The binder covers a mostly helical surface on an Hpt domain-containing protein from Ruminococcus sp. One part of this surface is formed by two helical stretches and the short loop between them, and another by helical residues farther along the chain. Nonpolar side chains lie there among charged and polar ones.

The target sequence, which may be one domain of the protein, is: MITIEKLRDFGADVDDGLARCLEREDFYIMLVRKTIEDKRISLLEQQLKKGELTGAFDTAHELKGMYSNLALTPLTKPVTEMTELLRSRTDTDYTDLVNELKNKFERLCAL

The binder is a nanobody, and its starting sequence is: EVQLVESGGGLVQAGGSLRLSCVASGIPLSKTILAWYRQPPGNERDWVATIYRDQTKYADSVKGRFTVSRDNAKNTLYLQMNSLEPEDTATYYCWDLTNMIWGQGTLVTVSS

Folding the sequences together gives this model.
Amino acid sequence: MITIEKLRDFGADVDDGLARCLEREDFYIMLVRKTIEDKRISLLEQQLKKGELTGAFDTAHELKGMYSNLALTPLTKPVTEMTELLRSRTDTDYTDLVNELKNKFERLCAL
Amino acid sequence: EVQLVESGGGLVQAGGSLRLSCVASGIPLSKTILAWYRQPPGNERDWVATIYRDQTKYADSVKGRFTVSRDNAKNTLYLQMNSLEPEDTATYYCWDLTNMIWGQGTLVTVSS
Repeated sequence: MITIEKLRDFGADVDDGLARCLEREDFYIMLVRKTIEDKRISLLEQQLKKGELTGAFDTAHELKGMYSNLALTPLTKPVTEMTELLRSRTDTDYTDLVNELKNKFERLCAL
Repeated sequence: EVQLVESGGGLVQAGGSLRLSCVASGIPLSKTILAWYRQPPGNERDWVATIYRDQTKYADSVKGRFTVSRDNAKNTLYLQMNSLEPEDTATYYCWDLTNMIWGQGTLVTVSS
């Protein structure tokens, strides 16, 4: 069961997230559950393996927006770095960043 | 399907005012959590304000200068922006938090 305390321990800036959700825990937790169900990390990984850097930028940018709007800082950090590299279409090895994002996402899903 | 369309952006002098509109279709605004966000050039989207029914909350950077309101009969969300500063230059988006759907944005440019 996801709680504000568990989200804080995960590393979310829950005060910022709650402020954006009118101080309502039910809104914030509902939106966090929607991010757990989102499949775009898998899409991003596939796009990067295929070298589809424009699509990967769009996907990473959308994920960054979603995570930052909910103040999910542990996810926002790696996806921000990926987004900036992809903004210039940098063709490099993204494996470490993707693994960091996946590991943090798995921690969120385990709550 | 829910759609959000922003309008009302433009060029305005510092100290001026502008009112943005966000027209929704496919869902009554009275039953949704709505927000305004803005994306300055070269930067990320940043939260501006949230509204649900009679509750509102504003980011500290716009508190006292911006007012969010809605007209349920027109299914329209408004953002009244007063005392505009060059730092308010951004593309402004409305966002349906309930369905996680963005509008396409409207550009506001504040000249010094």

Residues are numbered sequentially along each chain, not by an antibody scheme. All structures and outcomes here are computed predictions, and real binding may differ.

At the start, the nanobody's binding loops (CDR1, CDR2 and CDR3) share the interface with its framework, where Trp47 rests on target Ala19 and Arg20, Tyr37 and Trp102 meet target Asn69, and Glu44 pairs with target Lys64 and Arg87. Each variant is made from, and compared with, the best design so far, called the baseline.

## Variant 1

What does Ile33Leu/Lys57Ile, in CDR1 and CDR2, do to the starting design?

Result: The variant is predicted to bind more weakly. In the baseline, Ile33 touches target Phe27, while Lys57 lies against target Ala19 and forms a salt bridge with target Glu23. Isoleucine cannot keep that charge pair, a possible cause, but the variant cannot be placed reliably on the target and the changes are not separated.

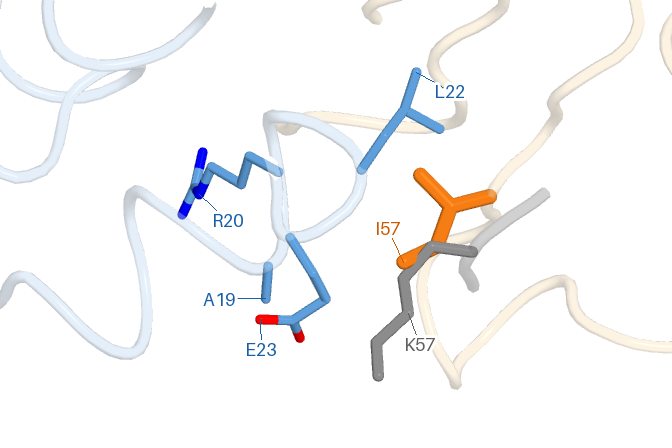
Lys57Ile near target Ala19 and Glu23, with the old side chain in gray, the new one in orange and target residues in blue. Throughout, dashed lines are the polar contacts of just the one model drawn; only those that persist from model to model count as bonds in the text.

## Variant 2

What if the same CDR1 change comes with one in CDR3, as Ile33Leu/Leu97Phe?

Result: This is a predicted gain, and both changes enter the baseline. Leu33 keeps target Phe27 and adds Leu22, while the larger Phe97 extends from target Leu31 to Asn69 and Leu70. Binder Tyr37 and Gln55 gain hydrogen bonds to target Arg20 and Arg24, respectively, although those to target His61 and Lys34 disappear. Broader packing may explain the gain, but neither change can be credited alone.

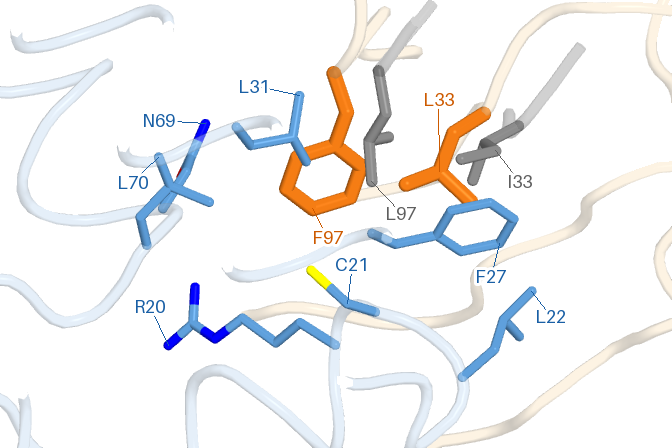
Ile33Leu/Leu97Phe with target Leu22, Phe27, Leu31, Asn69 and Leu70.

## Variant 3

How does Tyr52Ile, in CDR2, fare?

Result: A large loss is predicted. The binder's Tyr52 lies against target Phe27, and with isoleucine the model finds no dependable arrangement of the complex. A short, branched side chain probably cannot reproduce the contact between aromatic rings.

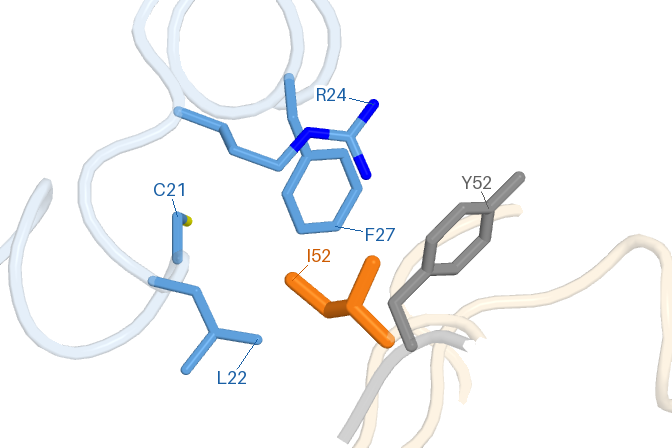
Tyr52Ile beside target Leu22, Arg24 and Phe27.

## Variant 4

What follows from Thr56Ile/Phe97Asn, in CDR2 and CDR3?

Result: Binding is predicted to be weaker. Binder position 56 only grazes target Leu22 with either side chain. Asn97 keeps target Leu31 but gives up Asn69 and Leu70, so replacing the ring with a small polar group is the likelier cause.

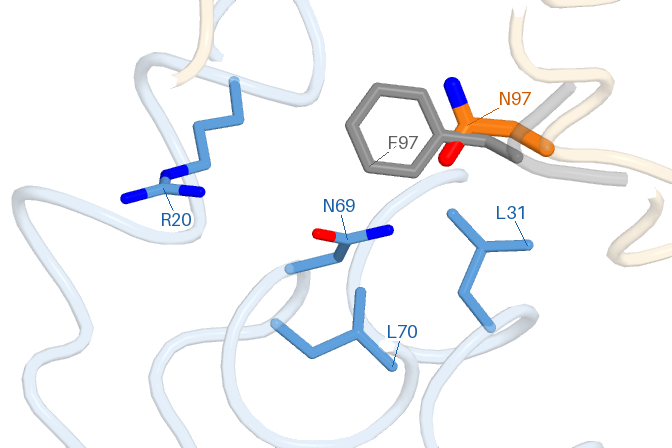
Phe97Asn with target Arg20, Leu31, Asn69 and Leu70.

## Variant 5

What is the effect of shortening a CDR1 side chain with Leu33Val?

Result: The variant is predicted to bind much more weakly. Val33 still meets target Phe27 but no longer reaches Leu22. Nearby, binder Tyr52 trades target Phe27 for Arg24, and binder Phe97 trades target Leu70 for Phe27. Leucine's reach seems to help keep these rings in place.

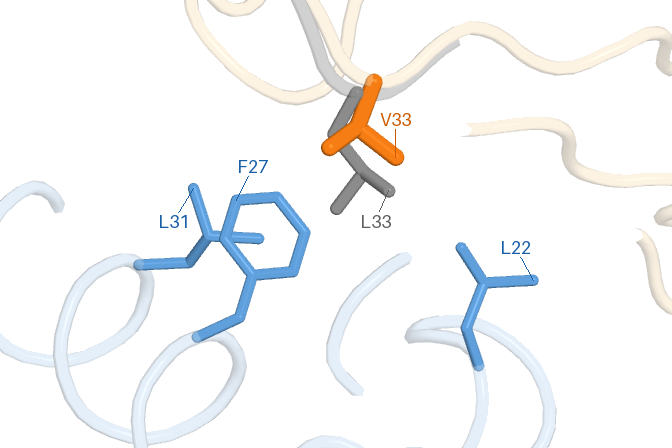
Leu33Val among target Leu22, Phe27 and Leu31.

## Variant 6

How does the design respond to Tyr52Gly?

Result: The predicted loss is large. Glycine leaves no side chain to meet target Phe27 and may also make CDR2 more flexible. Either could matter, though the modelled complex is too uncertain to show new contacts.

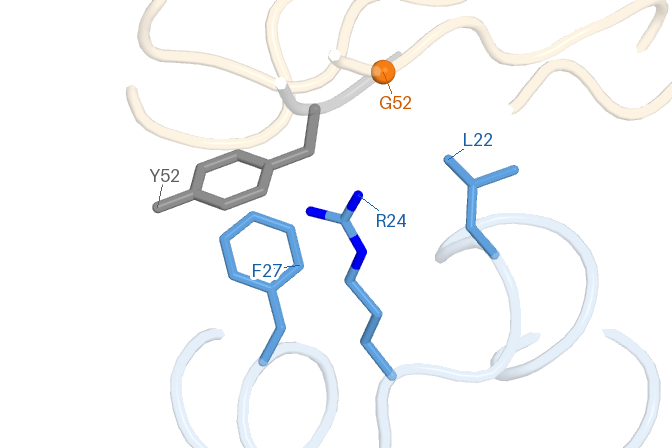
Tyr52Gly near target Leu22, Arg24 and Phe27.

## Variant 7

What happens when Thr98Arg puts a positive charge in CDR3?

Result: The model predicts weaker binding. The binder's Thr98 only brushes target Leu31 and Lys34, and Arg98 keeps just a faint contact with that lysine. Like charges close together may be unfavorable, but such slight contacts do not settle the cause.

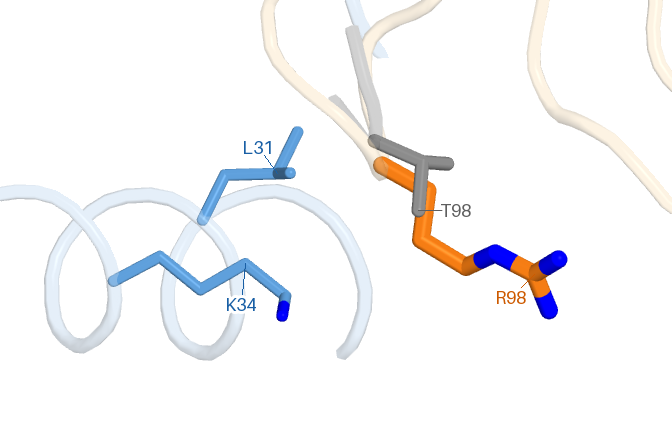
Thr98Arg beside target Leu31 and Lys34.

## Variant 8

What comes of the CDR2 pair Tyr52Pro/Lys57Ser?

Result: Together they bring a large predicted loss, with no trustworthy placement of the binder. The changes remove both the ring that meets target Phe27 and the charge that pairs with target Glu23. Proline also restricts the backbone, and these possible causes cannot be told apart.

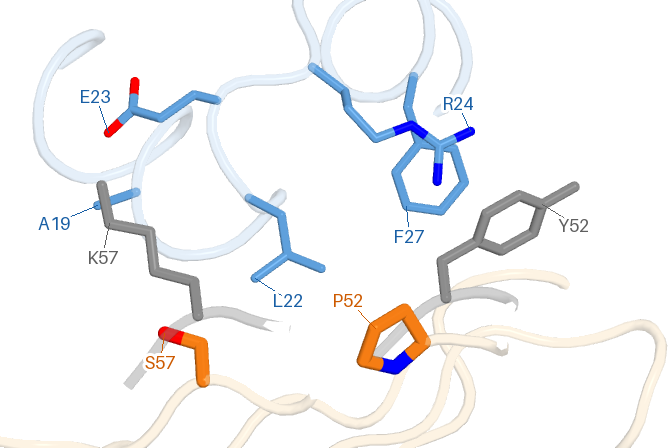
Tyr52Pro/Lys57Ser with target Ala19, Glu23 and Phe27.

## Variant 9

What does Met100Phe do in CDR3?

Result: This variant is predicted to bind much more tightly and becomes the baseline. Met100 touches target Leu31 and Met66, whereas Phe100 lies against target Lys34, Thr35, Met66 and Leu70. The binder's Trp95 also gains contact with target Met66. A broad, rigid ring probably fills this space between helices better than flexible methionine does.

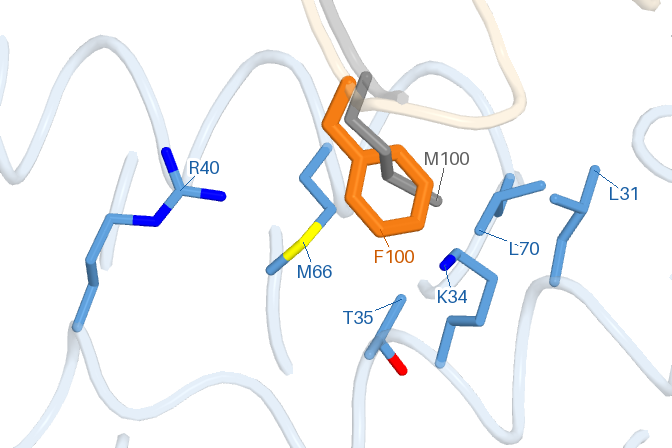
Met100Phe among target Leu31, Lys34, Thr35, Met66 and Leu70.

## Variant 10

How does Thr50Arg, in CDR2, compare with the baseline?

Result: Predicted binding is much weaker. The binder's Thr50 hydrogen-bonds to the backbone of target Arg20 and sits against that residue and target Leu22. Arginine is probably too long for this spot and brings a like charge near target Arg20, although its own contacts cannot be modelled reliably.

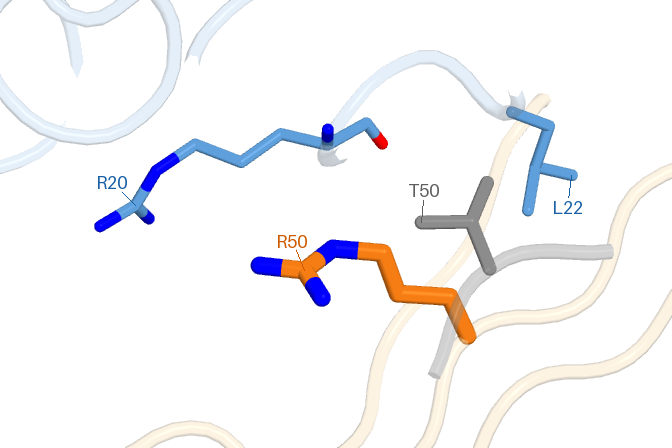
Thr50Arg next to target Arg20 and Leu22.

## Variant 11

What is the outcome of Tyr52Leu/Phe97Gly?

Result: The pair gives a large predicted loss and leaves the binder's position uncertain. It removes the ring facing target Phe27 and the ring spanning target Leu31, Asn69 and Leu70. Lost packing is a plausible explanation, but each change's share is unknown.

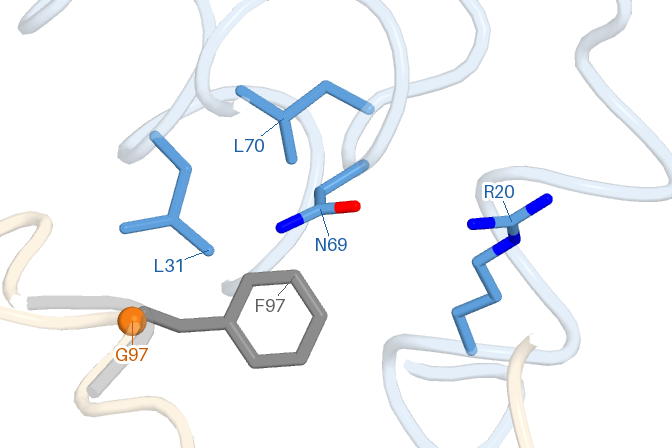
Phe97Gly, laid onto the baseline's pose, with target Arg20, Leu31, Asn69 and Leu70.

## Variant 12

What happens with an aromatic side chain at binder position 98, Thr98Phe?

Result: Tighter binding is predicted, and the change joins the baseline. Where threonine hardly reaches the surface, Phe98 rests on target Phe27, Met30 and Leu31. Binder Phe100 also picks up target Leu31. This patch appears to reward nonpolar bulk, which would explain why the large but charged arginine does not help.

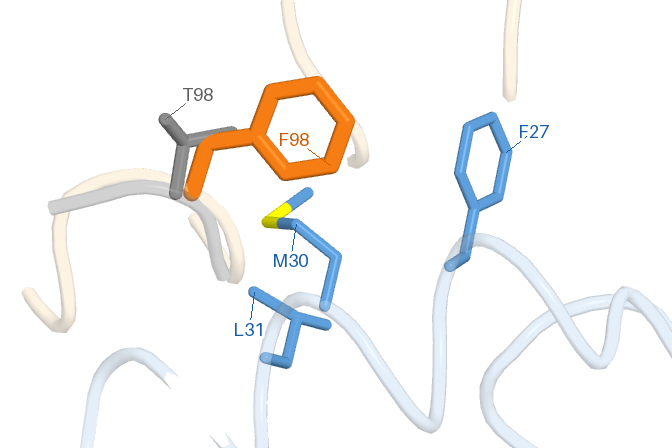
Thr98Phe with target Phe27, Met30 and Leu31.

## Variant 13

What does adding a hydroxyl through Phe100Tyr do?

Result: It produces a predicted loss. Tyr100 makes a hydrogen bond to the backbone of target Leu31 and retains most of the ring's contacts, but loses target Leu70. The backbone of binder Phe98 also gains a hydrogen bond to target Lys34. The new bonds may not repay the lost packing and the cost of taking a hydroxyl out of water.

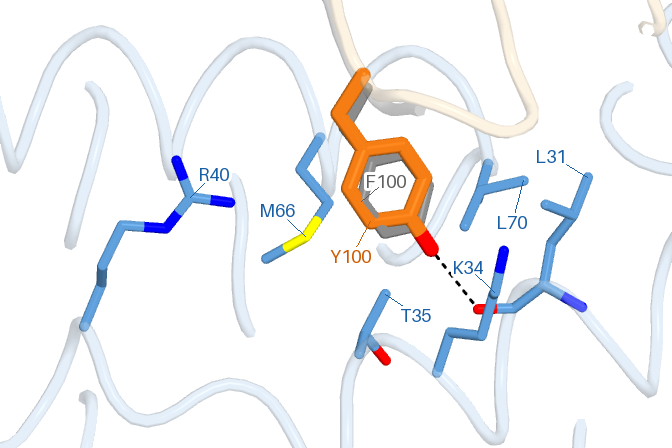
Phe100Tyr among target Leu31, Lys34, Thr35, Met66 and Leu70.

## Variant 14

How does a negative charge in CDR2, Tyr52Asp, affect the design?

Result: The nanobody is predicted to bind much more weakly. Asp52 forms a salt bridge with target Arg24 and touches target Leu22, but its contact with target Phe27 is gone. Binder Gln55 also loses its hydrogen bond to target Arg24. A charge pair apparently cannot replace the ring, in keeping with the other changes at this position.

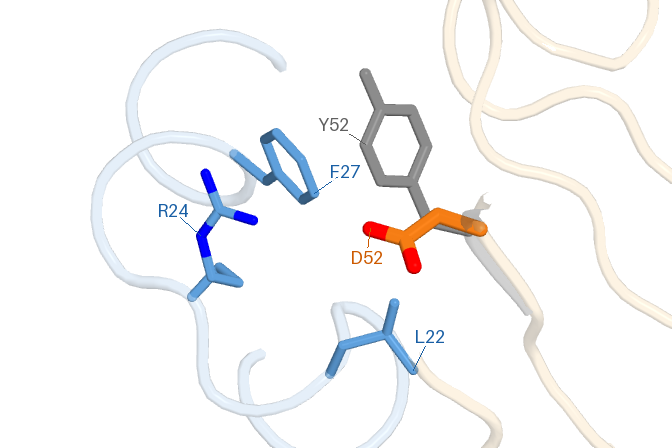
Tyr52Asp beside target Leu22, Arg24 and Phe27.

## Variant 15

What about a longer, neutral polar side chain, Thr50Gln?

Result: The prediction is a large loss. Gln50 keeps threonine's contacts, including the hydrogen bond to the target backbone. However, binder Trp47 loses target Ala19 and Arg20, and binder Leu33 loses target Phe27. The extra length may push these neighbors off the surface, outweighing a new hydrogen bond from binder Lys57 to the backbone of target Ala19.

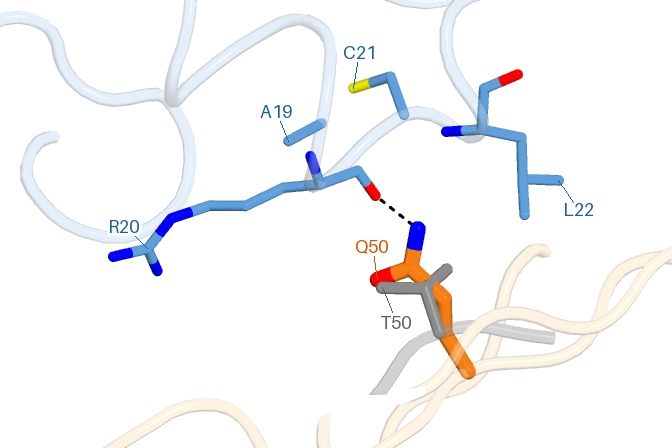
Thr50Gln with target Ala19, Arg20, Cys21 and Leu22.

## Variant 16

How does Leu33Val behave now that the baseline carries Phe98 and Phe100?

Result: Once again, predicted binding is much weaker. Leu33 here touches target Cys21, Leu22 and Phe27, of which valine keeps only Phe27. As before, binder Tyr52 loses target Phe27, suggesting that the added CDR3 rings do not relieve the need for reach at position 33.

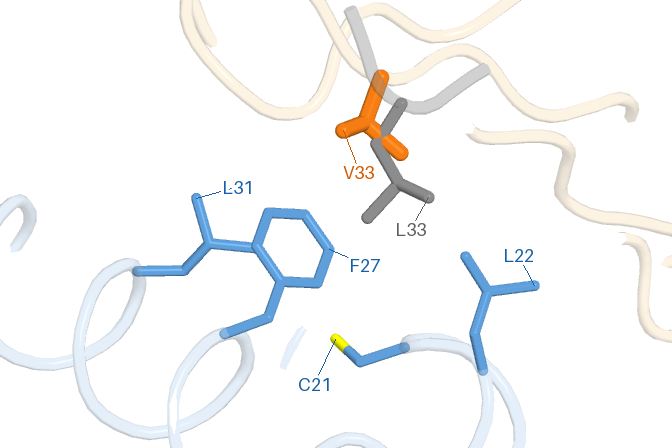
Leu33Val near target Cys21, Leu22, Phe27 and Leu31.

## Variant 17

What do two tryptophans, Lys57Trp/Phe97Trp, bring?

Result: They give a large predicted loss, and the model settles on no clear binding geometry. The salt bridge from binder Lys57 to target Glu23 can no longer form, and Trp97 may be too bulky for the space among target Arg20, Leu31, Asn69 and Leu70. Either change could be responsible.

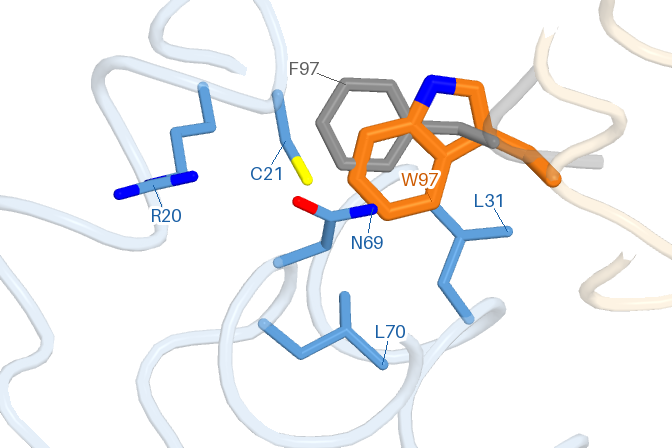
Phe97Trp with target Arg20, Leu31, Asn69 and Leu70.

## Variant 18

What if one side chain grows and another shrinks, as in Leu33Trp/Thr50Ala?

Result: This combination is predicted to bind much more weakly. Tryptophan may crowd the site around target Cys21, Leu22 and Phe27, while alanine lacks the hydroxyl suited to bonding with the backbone of target Arg20. Without a reliable structure, both explanations remain tentative.

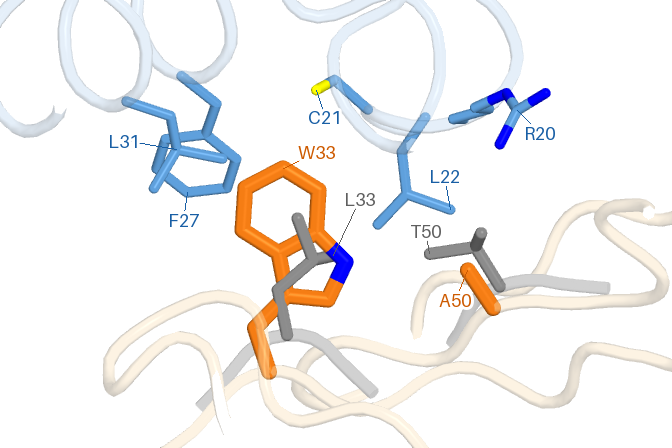
Leu33Trp/Thr50Ala beside target Arg20, Cys21, Leu22 and Phe27.

## Variant 19

What is the effect of Trp95Ser, at the start of CDR3?

Result: A large predicted loss follows. Trp95 lies against target Met66 and Asn69, whereas serine only skims the latter. Binder Phe97 loses target Leu70, binder Phe100 loses target Thr35, and binder Tyr37 loses its hydrogen bond to target Arg20. The tryptophan probably supports its neighbors as well as touching the target.

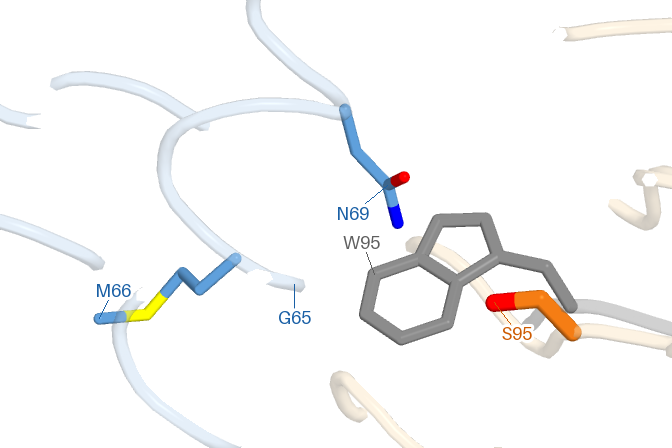
Trp95Ser near target Gly65, Met66 and Asn69.

## What the target favors

The best design is variant 12, which carries Ile33Leu/Leu97Phe/Thr98Phe/Met100Phe and is predicted to bind much more tightly than the starting nanobody.

Its sequence is: EVQLVESGGGLVQAGGSLRLSCVASGIPLSKTLLAWYRQPPGNERDWVATIYRDQTKYADSVKGRFTVSRDNAKNTLYLQMNSLEPEDTATYYCWDFFNFIWGQGTLVTVSS

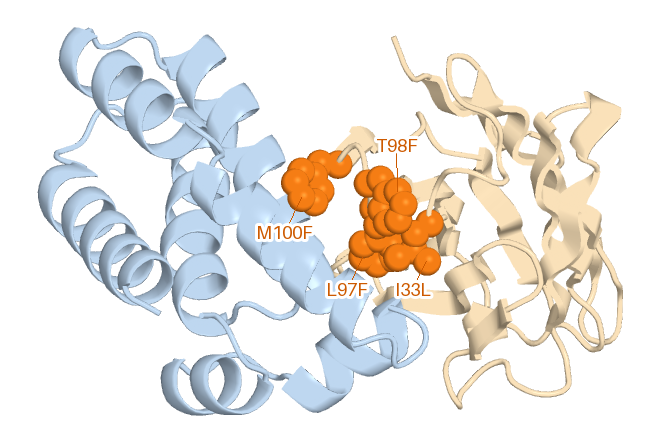
The whole final complex, with the target in pale blue, the binder in pale orange and the side chains that differ from the start as orange spheres.

The predictions favor an aromatic CDR3 spread over the nonpolar surface formed by target Phe27, Met30, Leu31, Met66 and Leu70. Single changes support phenylalanine at binder positions 98 and 100 and tryptophan at 95. Phe97 fits the same pattern, although that position only ever changes alongside another.

Around target Arg20, Leu22 and Phe27, the model prefers the reach of leucine at binder position 33, a compact hydrogen-bonding threonine at 50 and the tyrosine ring at 52. Binder Lys57 pairs with target Glu23, and every variant replacing it is a predicted loss, though none isolates it. Binder Gln55 and the framework residues Tyr37, Glu44, Trp47 and Trp102 complete the interface but are untested.

The predictions argue against shrinking binder positions 33 or 95, lengthening 50, removing the ring at 52, placing arginine at 98 or adding a hydroxyl at 100. On this surface, they favor keeping well-fitted nonpolar packing over trading it for a new hydrogen bond or salt bridge.